Mutating a minibinder against a bacterial YerC/YecD protein

The target, the TrpR-like protein YerC/YecD: MAESVTEPRVGGPEDVMALCEALLTLRDGEEMRRFLRDLTTPGEMQALAERWRVARLLAEGEKSYREISADTGVSTTTVTRVARFLTQEEHQGYRLVLDRLKEQG

The starting binder, 81 residues long: NEDDDDDDLSDEEILDIIKMIAGNLLKELLRSGDNKEAIKKLKRMIENIEDFIDDADPSIAPIYRDMIRELKRILKAMESQ

The two are predicted to dock like this:
Amino acid sequence: MAESVTEPRVGGPEDVMALCEALLTLRDGEEMRRFLRDLTTPGEMQALAERWRVARLLAEGEKSYREISADTGVSTTTVTRVARFLTQEEHQGYRLVLDRLKEQG
Amino acid sequence: NEDDDDDDLSDEEILDIIKMIAGNLLKELLRSGDNKEAIKKLKRMIENIEDFIDDADPSIAPIYRDMIRELKRILKAMESQ
């Protein structure tokens, strides 16, 4: 078994990319919801949806972190973490999707 | 169970995140030609930092106050243009 001499554990970069490729086969929101539901626990799905809601609210720029926390029920620590990813150039996944949705709308 | 909030960020880690966000905002403002939108974002950032003072460790709160003072000077300069 020389194939994986230096390979990381299950869930590493190659498995993450395989998951990303699976997501790219999905054709609409209904298929996406079905796949994500099978992939996650209900709590994990809720957390993903909450973080996306927070990202959208942060991008609107109309509410403070504390107001967003009050409106969503997530902690201000969670809001701050999402704000980091929204502004940190290295990741930019939230910004990418927000920009594309704005172009469609 | 309160620990499910991913609340293991220390006050110092939160300060570092806030410094990064504020710094990126200021870089964007220096590039941007939209002063009205820039002023709105800067006011929001000041409000967010003010909210963190309420919960901040006493050793961290003065750093937030210094940041607010500097951001308010920049805001005043922008509003007088």

In the starting model, the binder's N-terminal loop and first helix lay along the target helix running from Thr76 to Thr87. Its second helix met a neighboring target stretch, Glu62 to Glu67. Every structure and outcome here was computed, and none was measured in an assay.

Each step mutated the working design, the best so far, and was compared with it. Mutated residues always belong to the binder, and the partners they touch to the target.

1. The first step combined Ile17→Val, Arg44→Glu and Glu47→Met. Ile17 had rested on target Thr80 and Arg84, Arg44 on Glu62, Lys63 and Ser64, and Glu47 on Ser64. The variant was a poorer predicted binder, with no reliable placement on the target. Glu44 may have been repelled by target Glu62, whose backbone the arginine had hydrogen-bonded.

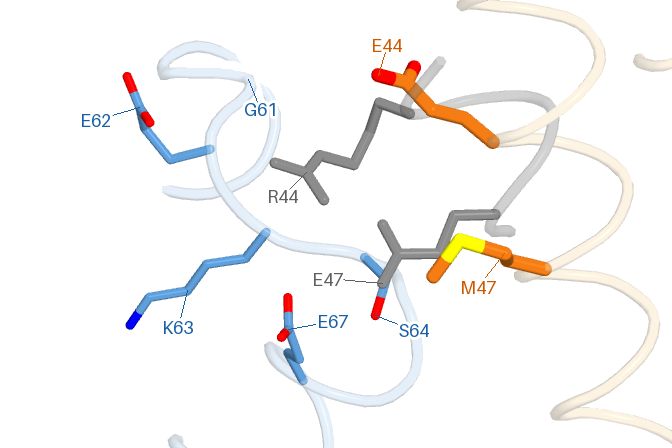
Arg44→Glu and Glu47→Met near target Glu62, Ser64 and Glu67, with old side chains gray, new ones orange and target residues blue. Only one of the repeated predictions is pictured each time, with dashes for its possible hydrogen bonds; the text counts only contacts that most of the models share.

2. Asn48→Glu and Asp51→Glu lengthened two second-helix side chains. Asn48 had hydrogen-bonded to the backbone of target Tyr65, and Asp51 had formed a salt bridge with Arg66. The pair was computed to be unfavorable, leaving the binding mode uncertain. Position 51 kept its charge, so reach may matter here, as may the neutral amide at 48.

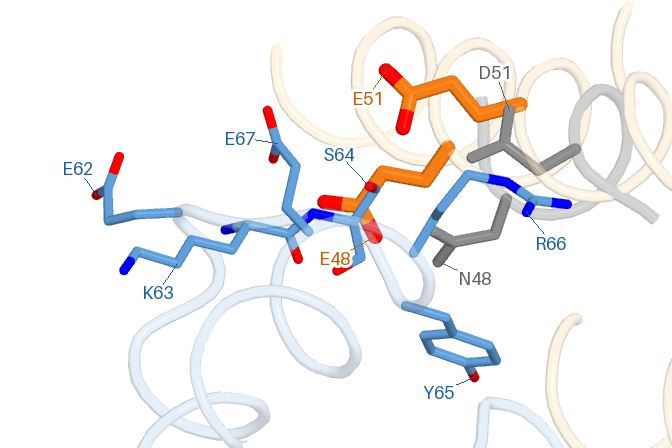
Asn48→Glu and Asp51→Glu, overlaid on the earlier pose, beside target Tyr65 and Arg66.

3. Asn48→His, Asp51→Trp and Phe52→His put new rings where the binder met target Ser64, Tyr65 and Arg66. The modelled interaction got weaker, and no dependable pose emerged. Tryptophan cannot form a salt bridge, and the rings may have fitted this polar patch badly.

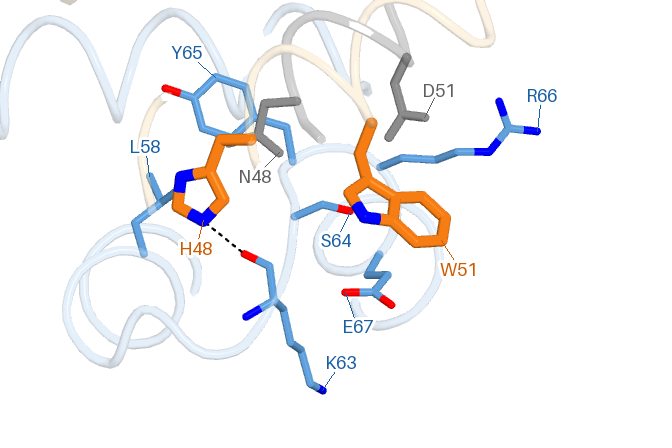
Asn48→His and Asp51→Trp near target Ser64, Tyr65 and Arg66.

4. Next came Leu9→Phe, Met20→Phe and Asn48→Asp. Leu9 had lain against target Thr77 and Arg81, Met20 against Arg84 and Gln88, and Asn48 against Ser64 and Tyr65. The set was predicted to be damaging, with the complex poorly defined. Aspartate matches asparagine's shape but lacks its hydrogen-bond donor, though either phenylalanine could also have been responsible.

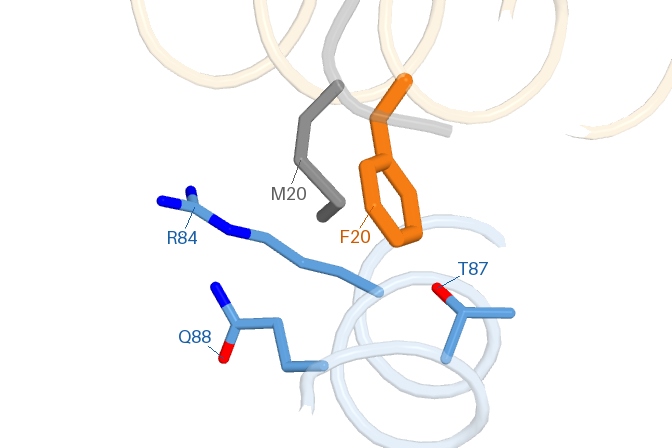
Met20→Phe near target Arg84, Thr87 and Gln88.

5. Asp7→Lys and Leu9→Glu altered the loop, where Asp7 grazed target Thr77 and Leu9 covered Thr77 and Arg81, while Asp51→Leu replaced the partner of Arg66. Predicted binding weakened, and the binder found no clear position. Giving up both nonpolar packing and a salt bridge plausibly cost too much.

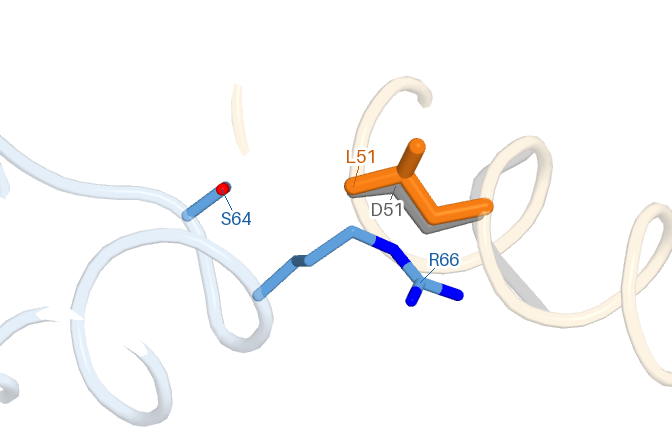
Asp51→Leu, overlaid on the earlier pose, beside target Ser64 and Arg66.

6. This step made Asp4→Glu, Asp6→Tyr and Ile17→Asp. Asp4 had lacked a steady partner, the backbone of Asp6 had hydrogen-bonded to target Arg81, and Ile17 had touched Thr80 and Arg84. The combination was predicted to be advantageous and became the working design. Tyr6 lay against target Arg51, Thr78 and Arg81, and Asp17 formed salt bridges with Arg81 and Arg84. An aromatic ring and a carboxylate both suit an arginine-rich surface, so either could have helped. Glu4 sat near the like-charged target Glu50.

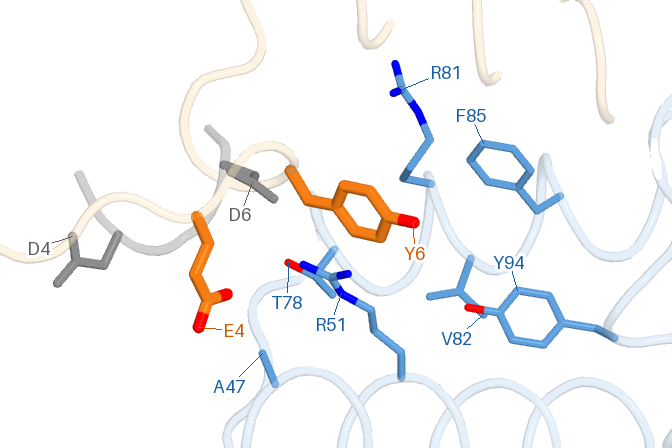
Asp6→Tyr and Asp4→Glu with target Arg51, Thr78, Arg81 and Tyr94.

7. Asp3→Gly changed a loop residue with no lasting contact, and Arg44→Ile changed one now resting on target Lys63 and Ser64. The modelled interaction got stronger, and both mutations were carried forward. Ile44 packed against Glu62 and Ser64, while Gly3 stayed unengaged. A compact nonpolar side chain may suit this loop better than a long charged one, although the glycine's share is unknown.

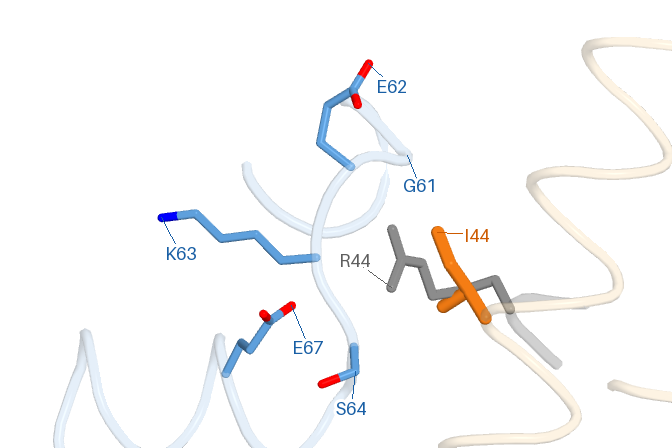
Arg44→Ile beside target Glu62, Lys63 and Ser64.

8. Ile18→Met, Asn48→Arg and Asp51→Thr replaced residues touching target Thr80, Tyr65 and Arg66, respectively. The result was a far poorer predicted binder that could not be placed with confidence. Removing the acid and adding an arginine near target Arg66 may have turned attraction into repulsion.

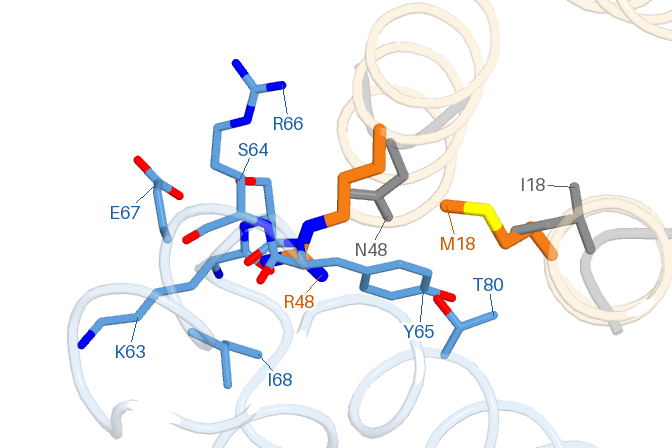
Asn48→Arg and Ile18→Met, overlaid on the earlier pose, near target Tyr65, Arg66 and Thr80.

9. Ile21→Val, Arg31→Val and Glu47→Gln followed. Ile21 had contacted target Ala83 and Arg84, Arg31 had no steady partner, and Glu47 had lain on Ser64 near the like-charged Glu67. The mutations were predicted to be tolerated, with little net change, and were not kept. Val21 preserved the packing, and Gln47 only brushed Ser64. Removing the charge near Glu67 brought no evident gain.

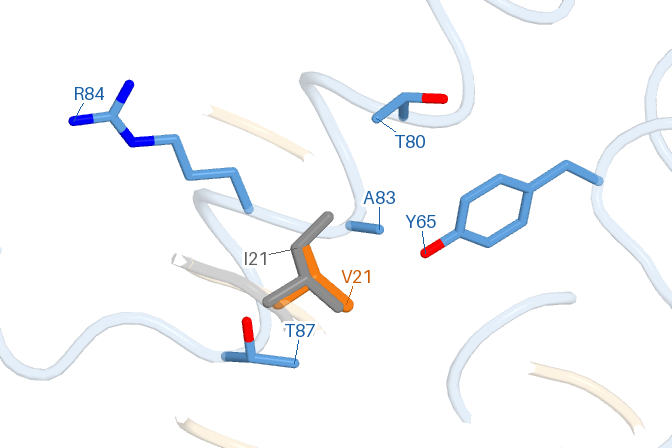
Ile21→Val against target Ala83 and Arg84.

10. Asn24→Phe, Lys40→Arg and Glu47→Asp changed a hydrogen bond to the backbone of target Thr87, a salt bridge with Glu62 and a contact with Ser64. Together they were computed to be unfavorable. Phe24 merely leaned on Thr87, Arg40 hydrogen-bonded to the Gly61 backbone instead of pairing with Glu62, and Asp47 lost touch. The original polar pairings were probably worth more than their replacements.

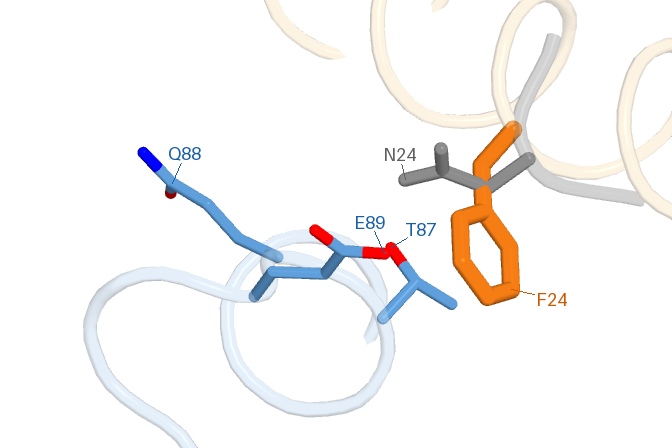
Asn24→Phe near target Thr87, Gln88 and Glu89.

11. Asp17→Met and Ile18→Met were joined by Ala38→Asn, which lay away from the interface. Asp17 had paired with target Arg81 and Arg84, and Ile18 had touched Thr80. This was a poorer predicted binder. Met17 still packed against both arginines but could not offset their charge, a likely cause of the decline. Met18 shifted to Tyr65, and Asn38 found no partner.

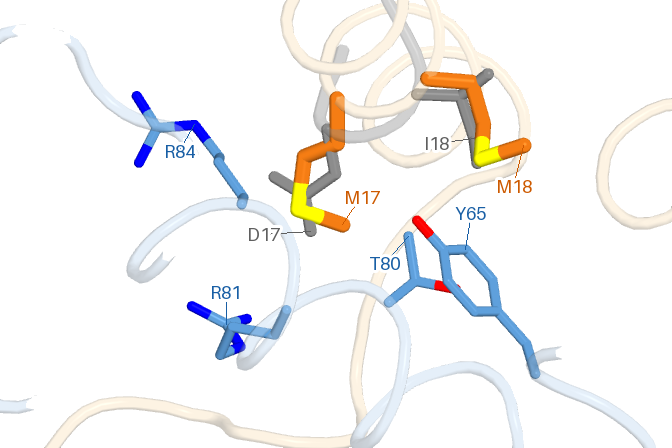
Asp17→Met and Ile18→Met with target Tyr65, Thr80, Arg81 and Arg84.

12. Glu13→Thr, Asp17→Asn and Asn48→Asp altered a light contact with target Arg81, the salt bridges to Arg81 and Arg84, and the hydrogen bond to Tyr65. The modelled interaction got much weaker, with no trustworthy pose. Although acid and amide have similar shapes, these swaps probably removed a useful charge at 17 and a useful donor at 48.

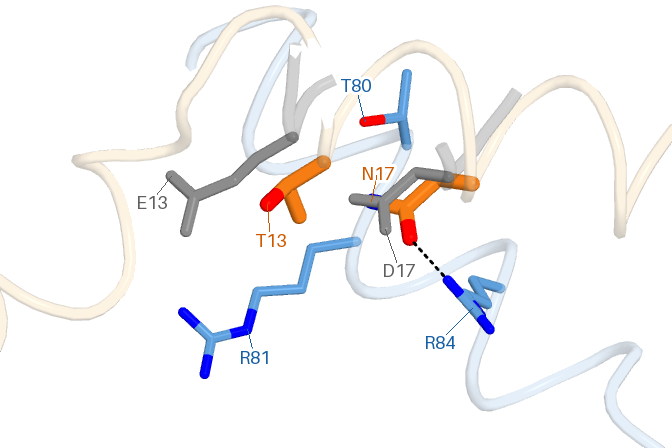
Asp17→Asn and Glu13→Thr near target Arg81 and Arg84.

13. This step tried Ile18→Val, Lys40→Gly and Phe52→Tyr. Ile18 had touched target Thr80, Lys40 had paired with Glu62, and Phe52 by now rested on Thr76 and Thr80. The trio was predicted to be damaging. Tyr52 added hydrogen bonds to Thr80 and the Thr76 backbone, but Val18 hardly reached Thr80 and Gly40 made no contact. The losses apparently outweighed the new bonds, and glycine may also have loosened the helix.

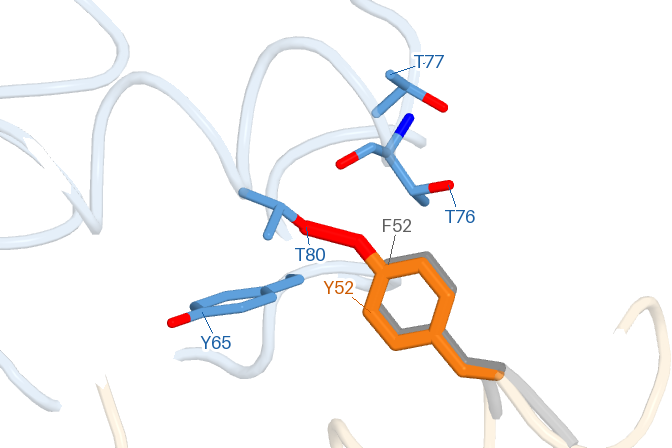
Phe52→Tyr beside target Thr76 and Thr80.

14. Glu47→Arg, Asn48→Phe and Phe52→Leu replaced side chains facing target Ser64, Tyr65, Thr76 and Thr80. They were computed to be strongly unfavorable, and the pose became unreliable. Phenylalanine at 48 is a reasonable suspect, being bulky and unable to hydrogen-bond through its side chain.

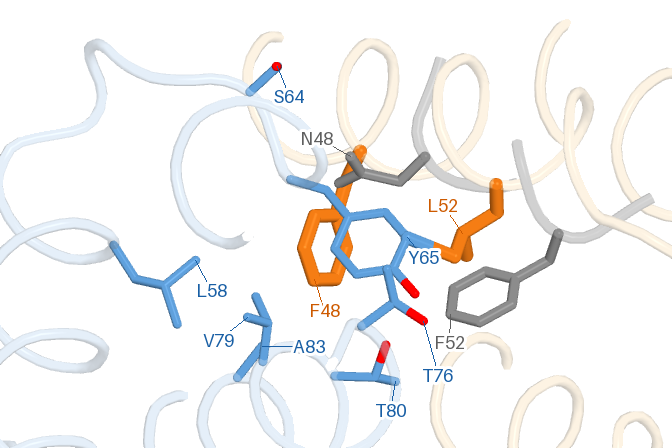
Asn48→Phe and Phe52→Leu near target Ser64, Tyr65, Thr76 and Thr80.

15. Glu47→Tyr and Phe52→Gln changed the contacts with target Ser64 and with Thr76 and Thr80. Predicted binding stayed about level, so the working design stood. Tyr47 lay on Ser64, whereas Gln52 had no steady partner. Both positions appear permissive, unless the two effects cancelled, which adds to the suspicion on position 48 in step 14.

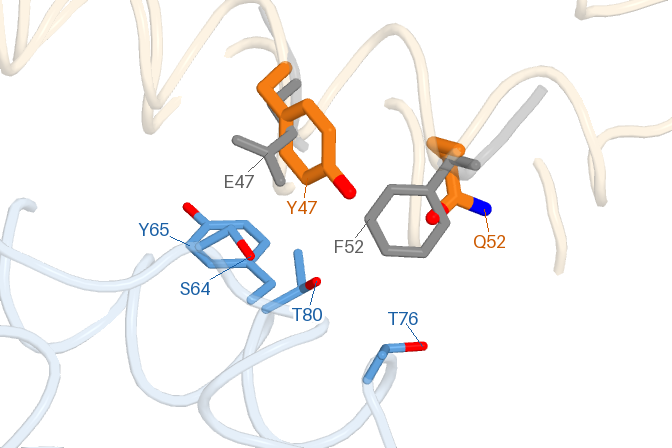
Glu47→Tyr and Phe52→Gln near target Ser64, Thr76 and Thr80.

16. Leu9→Met and Ile18→Met exchanged branched side chains for flexible ones over target Thr77, Arg81 and Thr80. The pair was predicted to be severely damaging, with no well-defined complex. Met18 had been compatible with a pose in step 11, so the fit of Leu9 may be the more sensitive one.

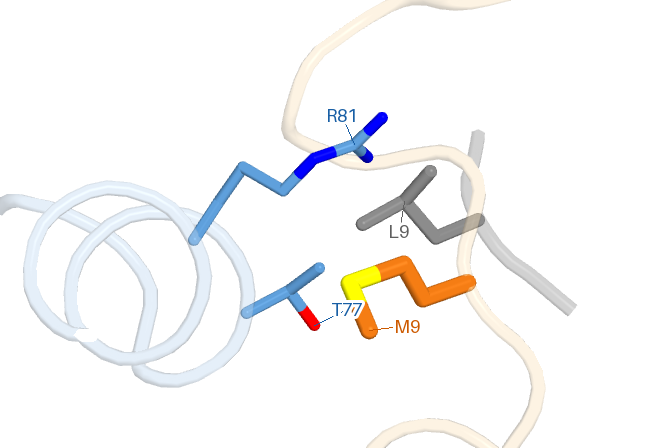
Leu9→Met near target Thr77 and Arg81.

17. Ile14→Val, Met20→Gln and Ala22→Gln all fell in the first helix. Ile14 had touched target Thr77, Met20 by now only skimmed Arg84 and Gln88, and Ala22 had no partner. The variant was a better predicted binder and was adopted. Val14 kept its contact, Gln20 settled against Arg84, and Gln22 remained free. Binder Tyr6 also gained packing on target Val82 and a backbone hydrogen bond to Thr78. The gain may therefore have come partly from a better-seated loop.

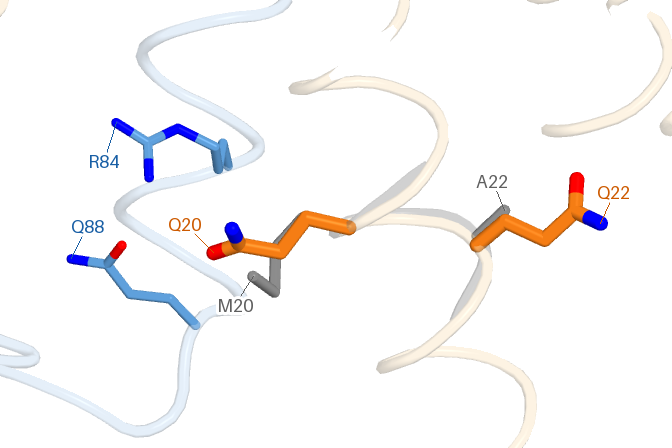
Met20→Gln and Ala22→Gln near target Arg84 and Gln88.

The best design carried the mutations of steps 6, 7 and 17. It had a confidently modelled interface and was a far better predicted binder than the start.

Its sequence: NEGEDYDDLSDEEVLDDIKQIQGNLLKELLRSGDNKEAIKKLKIMIENIEDFIDDADPSIAPIYRDMIRELKRILKAMESQ

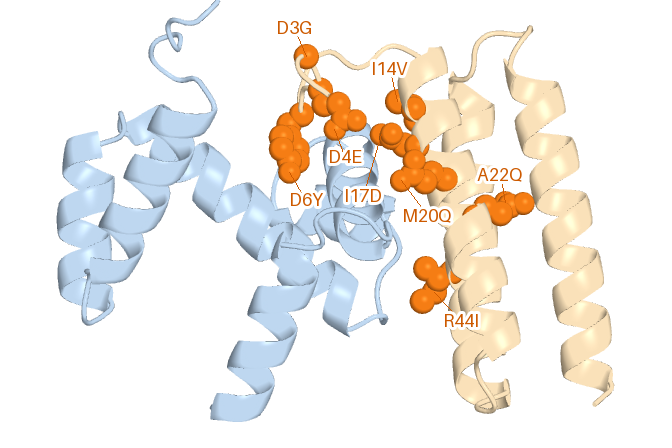
The final complex, with the target pale blue, the binder pale orange and side chains that differ from the start as orange spheres.

Because mutations were always tested in groups, the lessons for single positions are inferences. Along the target's arginine-rich helix, the predictions favor an acid at binder position 17 to pair with Arg81 and Arg84. They also favor tyrosine at 6, which in the final model lay among target Arg51, Thr78, Arg81, Val82 and Phe85 and hydrogen-bonded to Tyr94. Branched nonpolar side chains at binder positions 9, 14, 18 and 21 covered the surface from target Thr77 to Arg84, with valine acceptable at 14 and 21. Binder Gln20 rested on Arg84, Asn24 bonded to the Thr87 backbone, and Lys27 and Arg31 paired with Glu89.

On the second helix, the predictions favor Asn48 for the backbone of target Tyr65, Asp51 for Arg66, and Lys40 and a nonpolar Ile44 for Glu62. Binder positions 47 and 52 seem to allow more freedom. The changes to avoid are neutralizing Asp17, giving up the Lys40 salt bridge and, above all, replacing Leu9, Asn48 or Asp51: every variant that altered any of those three lost its reliable predicted pose.